The starting design is a nanobody, modelled against a DUF3795 domain-containing protein from Candidatus Thorarchaeota. All three of its CDR loops reach the target. Every structure and binding effect here comes from computation, with nothing measured.

Target sequence: MTESTIAYCGLDCATCPAHLAWKNDDDKLRKKQAAEWGSPDYPITAEEINCVGCKVDAEPKFKFCAACGVKSCASERGVETCAHCDDYGCDTLEGWLQQAGDELRQKLEKMRAAL

Starting nanobody: QVQLVESGGGPVEAGGSLRLSCAASGRTSDVDMYAWFRQAPGKEREFLSVLFMIFKKASIADSVKGRFTMSRDPAKITVYLQMNGLKPEDTAVYYCAAGYLYKYFNGRRPEEYDDWGQGTQVTVSS

Numbering is sequential along each chain, not an antibody scheme. In CDR1, Asp32 hydrogen-bonds to the target's Tyr42 and forms a salt bridge with its Lys63. CDR2 lays hydrophobic side chains against target residues Tyr42, Phe64, Trp96 and Gln99, while CDR3 runs from the target's Lys63 to Ser72 and over to Thr92. Framework Arg72 pairs with the target's Asp41. This design is our initial running best.

We begin with p.Ser29Glu + p.Ser59Lys, and predicted binding is essentially unchanged. Glu29 rests on the target's Pro43 as serine did. Lys59 still hydrogen-bonds to the target's Gln98, now to its backbone. Neither new charge finds a salt bridge.

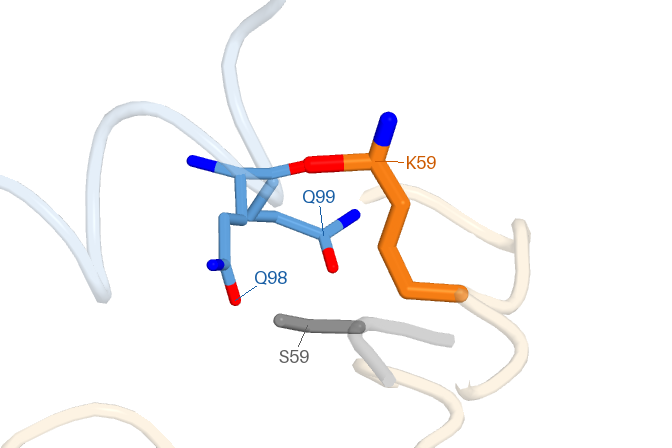
Position 59 in p.Ser59Lys beside target Gln98 and Gln99, with the old side chain gray, the new one orange and target residues blue. Here and below, any dashes link polar atoms that lie close in one sampled model; the text follows the consensus of the predictions, so the two can differ.

The mutant p.Ser29Thr + p.Phe55Tyr is predicted to be tolerated, without benefit. Thr29 extends its contact from the target's Pro43 to Asp41. Tyr55 keeps phenylalanine's place on target Trp96 and Gln99, with no hydrogen bond for its hydroxyl.

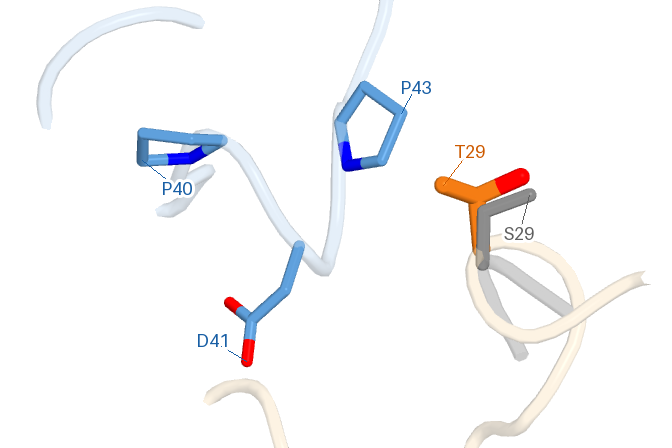
The p.Ser29Thr mutation with target Pro40, Asp41 and Pro43.

For p.Phe55Ile + p.Phe105Asn, the predicted effect is neutral. Ile55 leaves the target's Trp96 and only grazes Gln99. Asn105 trades backbone hydrogen bonds with target Ala67 and Gly69 for a bond to Thr92. Neither ring seems indispensable in this pose.

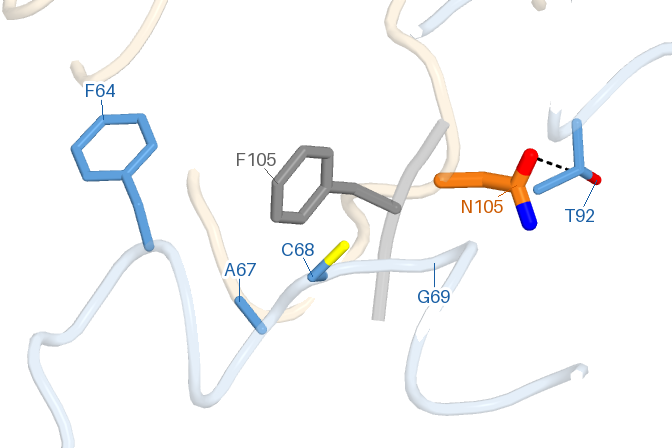
The p.Phe105Asn mutation with target Ala67, Cys68, Gly69 and Thr92.

With p.Phe52Tyr + p.Leu101Tyr, the model finds binding about as likely as before. Each tyrosine inherits its predecessor's target partners: Phe64 and Gln99 for position 52, and Lys63, Phe64 and Ala67 for 101. The extra bulk fits but reaches nothing new.

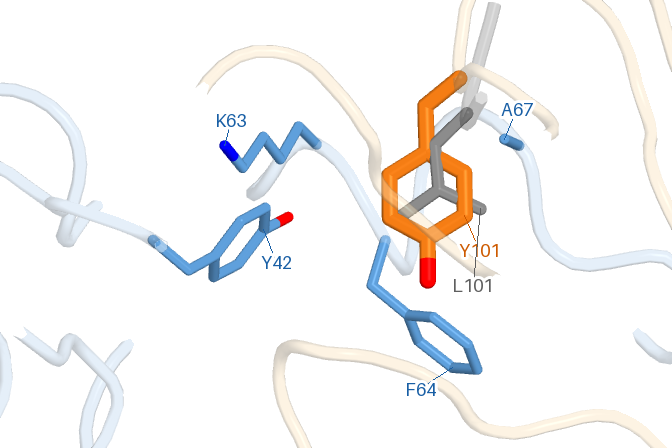
The p.Leu101Tyr mutation with target Lys63, Phe64 and Ala67.

Next, p.Tyr104Val + p.Asn106Leu leaves predicted binding level. Valine still touches the target's Ser72, and Leu106 replaces a hydrogen bond to target Thr92 with packing against Thr92 and Gly69, perhaps an even exchange. So far, no mutation is carried forward.

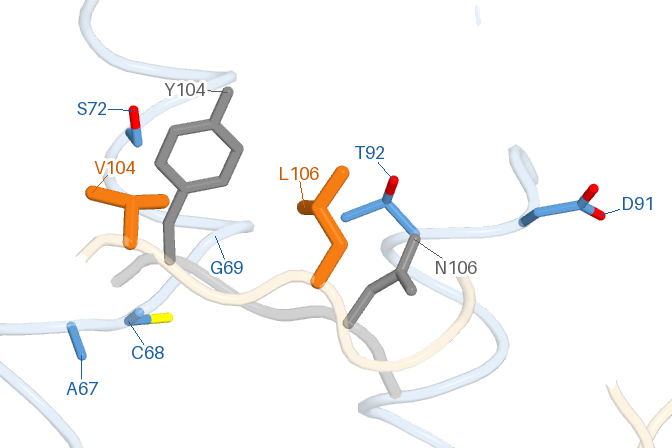
The p.Tyr104Val + p.Asn106Leu pair with target Gly69, Ser72 and Thr92.

The pair p.Asp32Thr + p.Asn106Pro is predicted to weaken binding. The model cannot place this mutant reliably, so we have no new contacts to read. Threonine removes the charge that met the target's Lys63, and proline constrains the CDR3 backbone; either might matter.

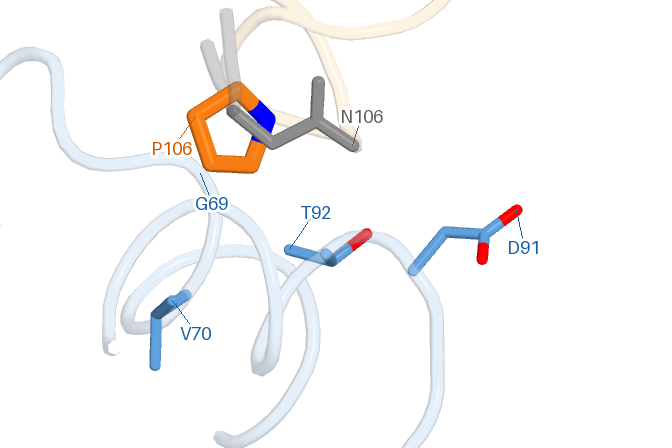
The p.Asn106Pro mutation with target Gly69, Asp91 and Thr92.

The mutant p.Asp32Asn + p.Ile54Phe is predicted to bind more tightly and becomes the running best. Asn32 gives up the salt bridge but keeps the hydrogen bond to the target's Tyr42. Where isoleucine touched target Tyr42 and Phe64, Phe54 also reaches Trp37 and Phe62. A ring nestled among aromatic residues is a plausible source of the gain, though the mutations come together. The pose also shifts, so some later contacts differ from the starting ones.

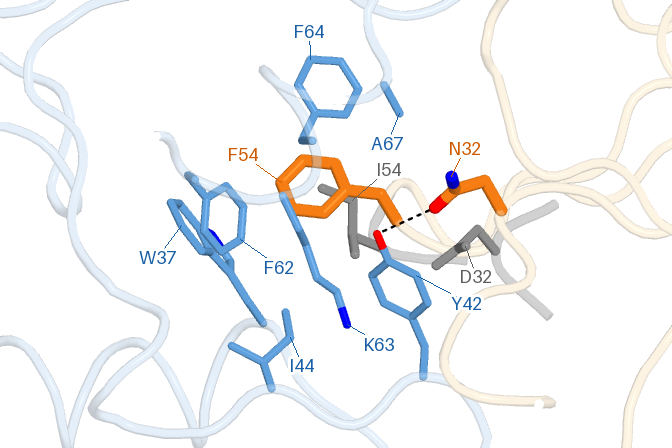
The p.Asp32Asn + p.Ile54Phe pair with target Trp37, Tyr42, Phe62, Lys63 and Phe64.

On that background, p.Met33Tyr + p.Lys57Arg is predicted to be advantageous, and it takes over as the running best. Met33 had no stable partner, whereas Tyr33 lies against the target's Gln99. Lys57 bonded to the backbone of that same glutamine; Arg57 adds the backbone of target Ala100. Arginine's broad guanidinium group may suit the carbonyls exposed at this helix end.

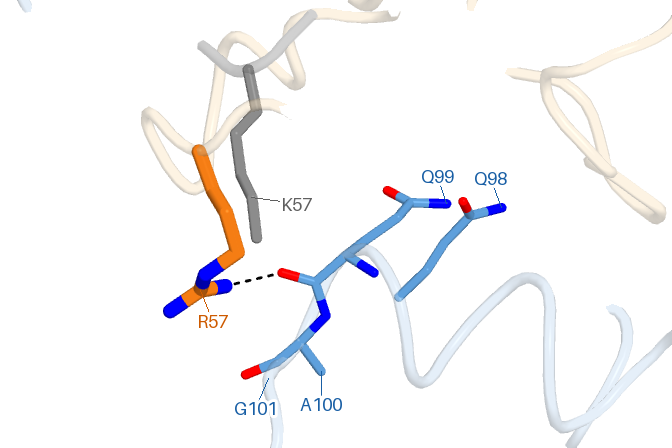
The p.Lys57Arg mutation with target Gln98, Gln99, Ala100 and Gly101.

The predicted effect of p.Phe105Glu + p.Gly107Ser is negative. Phe105 by now only brushes the target, and glutamate does likewise, near the like-charged target Asp91. Ser107 gains a hydrogen bond to target Gln98, but the binder's Asn32 and Tyr33 lose their contacts, which may cost more.

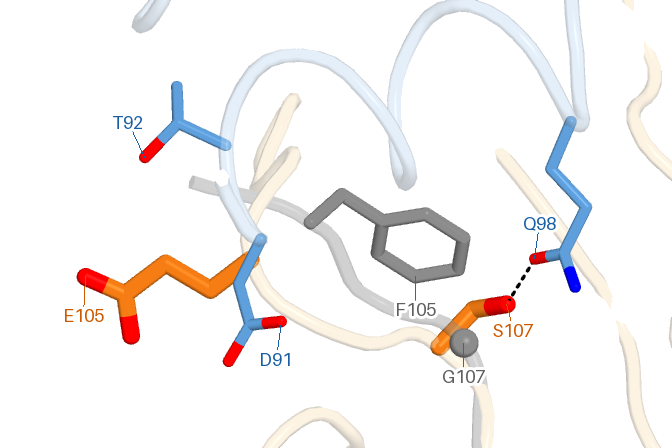
The p.Phe105Glu + p.Gly107Ser pair with target Asp91, Thr92 and Gln98, the old binder laid onto the new pose.

With p.Tyr33Arg + p.Ser59Asp, binding is far less likely, by the model. Arg33 finds no lasting contact where tyrosine met the target's Gln99, and Asp59, like serine, hardly reaches target Gln98. A new salt bridge from the binder's Arg109 to target Asp91 does not make up the difference.

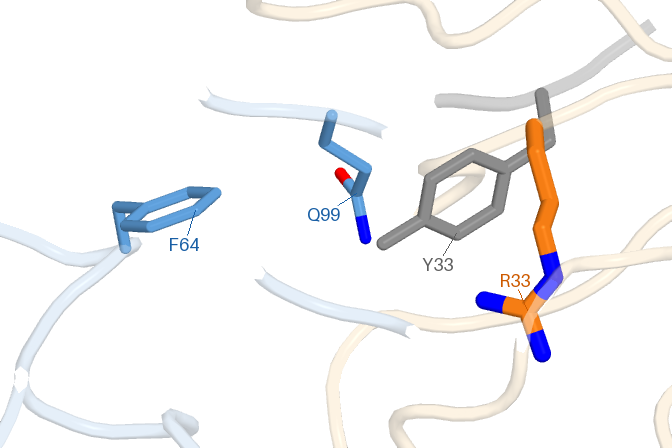
The p.Tyr33Arg mutation with target Phe64 and Gln99.

The mutant p.Met53Trp + p.Lys103Arg is predicted to bind much more weakly. Trp53 keeps methionine's contact with the target's Tyr42 but loses Asp41, and the binder's Lys56 lets go of target Trp37. Arg103 retains the backbone bond to target Gly69 and adds a bond to Ser72. Suspicion therefore falls on the bulky tryptophan, without proof.

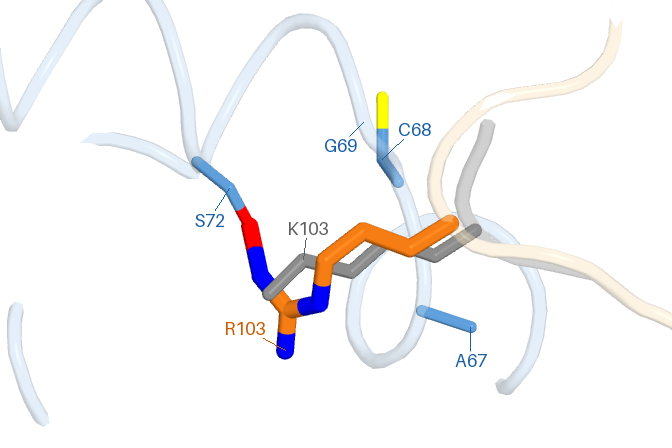
The p.Lys103Arg mutation with target Gly69 and Ser72.

Then comes p.Phe54Gln + p.Asn106Asp, predicted to be severely damaging. Gln54 holds on to the target's Tyr42 and Phe64 but loses Trp37, Ile44 and Phe62; a polar amide is probably a poor filling for this hydrophobic site. Asp106 also drops the bond that the asparagine's backbone made to target Gln98.

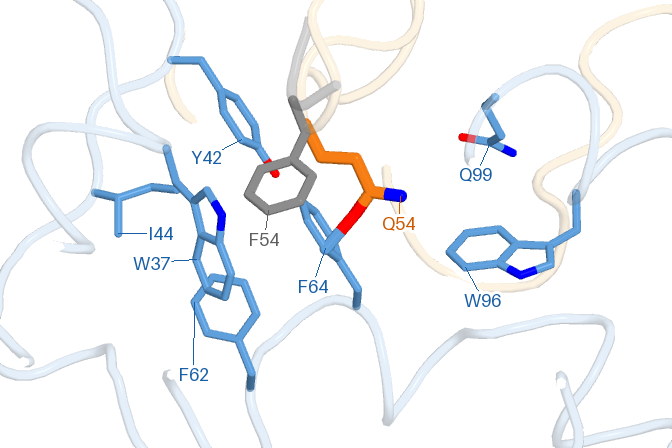
The p.Phe54Gln mutation with target Trp37, Tyr42, Ile44, Phe62 and Phe64.

For p.Asn32Gln + p.Phe52Gln, the model predicts weaker binding. Gln32 preserves the interactions with the target's Tyr42, and Gln52 stays on target Gln99 while exchanging Gln98 for Phe64. Those local changes explain little, although the binder's Lys103 and Tyr104 also lose their hold on target Gly69.

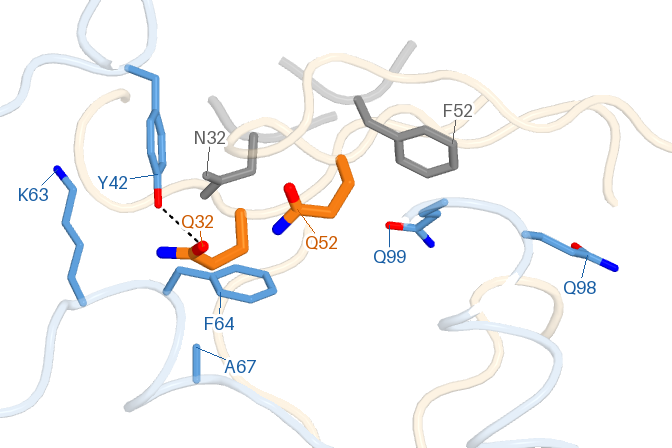
The p.Asn32Gln + p.Phe52Gln pair with target Tyr42, Phe64, Gln98 and Gln99.

The mutant p.Tyr33Met + p.Lys103Tyr is less likely to bind, by the model. Restoring methionine forfeits the contact with the target's Gln99. Tyr103 merely skims target Ala67 and Gly69, without lysine's backbone bond, so both sites lose something.

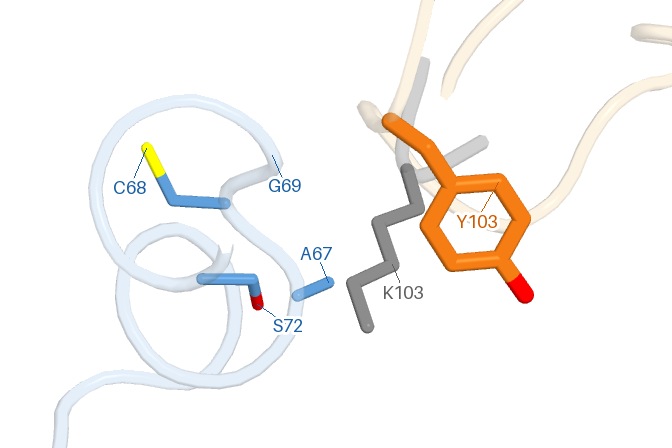
The p.Lys103Tyr mutation with target Ala67 and Gly69.

The predicted effect of p.Met53Val + p.Arg57Ser is strongly negative. Val53 touches the target's Tyr42 but no longer Asp41. Ser57 bonds to target Gln99 alone, where arginine spanned the backbone of Gln99 and Ala100. The pose moves, possibly because both side chains lose reach.

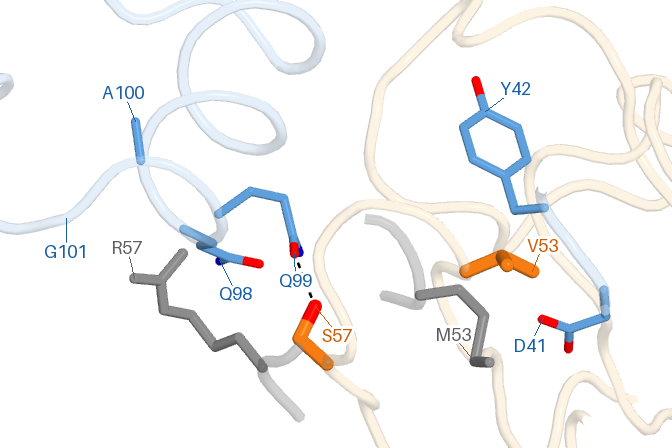
The p.Met53Val + p.Arg57Ser pair with target Asp41, Tyr42, Gln99 and Ala100.

We turn to p.Tyr33Phe + p.Tyr104Lys, which is predicted to weaken binding. Without the hydroxyl, residue 33 scarcely meets the target's Gln99. Lys104 gives up tyrosine's packing on target Gly69 and only grazes Thr92. Valine was tolerated at 104, but in the earlier pose.

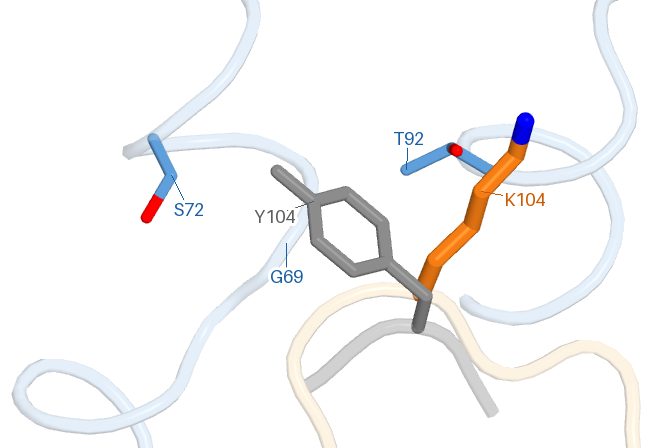
The p.Tyr104Lys mutation with target Gly69, Ser72 and Thr92.

The mutant p.Arg57Thr + p.Lys103Glu is predicted to bind more weakly. Thr57 keeps the bond to the target's Gln99 backbone but misses Ala100, again suggesting that length matters. Glu103 loses target Gly69 and makes only a glancing contact with Ala67.

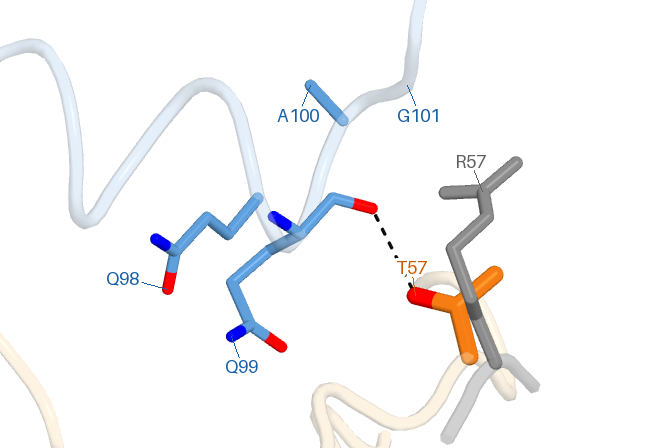
The p.Arg57Thr mutation with target Gln99 and Ala100.

The best design overall carries p.Asp32Asn + p.Met33Tyr + p.Ile54Phe + p.Lys57Arg. It is predicted to bind far more tightly than the start, with moderate confidence in the modelled interface.

Final nanobody: QVQLVESGGGPVEAGGSLRLSCAASGRTSDVNYYAWFRQAPGKEREFLSVLFMFFKRASIADSVKGRFTMSRDPAKITVYLQMNGLKPEDTAVYYCAAGYLYKYFNGRRPEEYDDWGQGTQVTVSS

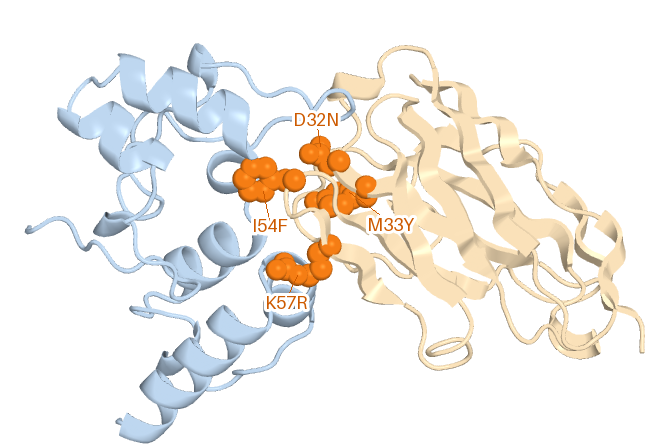
The whole final complex, with the target pale blue, the binder pale orange and the side chains that differ from the start as orange spheres.

So what does this target want? Every mutant changes two positions, so individual preferences remain inferences. The predictions favor an aromatic ring at binder position 54, among the target's Trp37, Tyr42, Ile44, Phe62 and Phe64. Alongside it they favor flexible methionine at 53, across target Asp41 and Tyr42, and a hydrogen-bonding side chain such as asparagine at 32, facing Tyr42.

At the helix end around the target's Gln99 and Ala100, they favor tyrosine at binder position 33 and a long hydrogen-bond donor, arginine, at 57, with Phe52 and Phe55 packed nearby. In CDR3, they favor keeping Leu101 against target Phe64, and Lys103 and Tyr104 against target Gly69.

They argue against a polar residue at 54, a bulky or short branched one at 53, shortening 57, and replacing Tyr33. A new hydrogen bond or salt bridge at the edge is not expected to pay for losing these central contacts.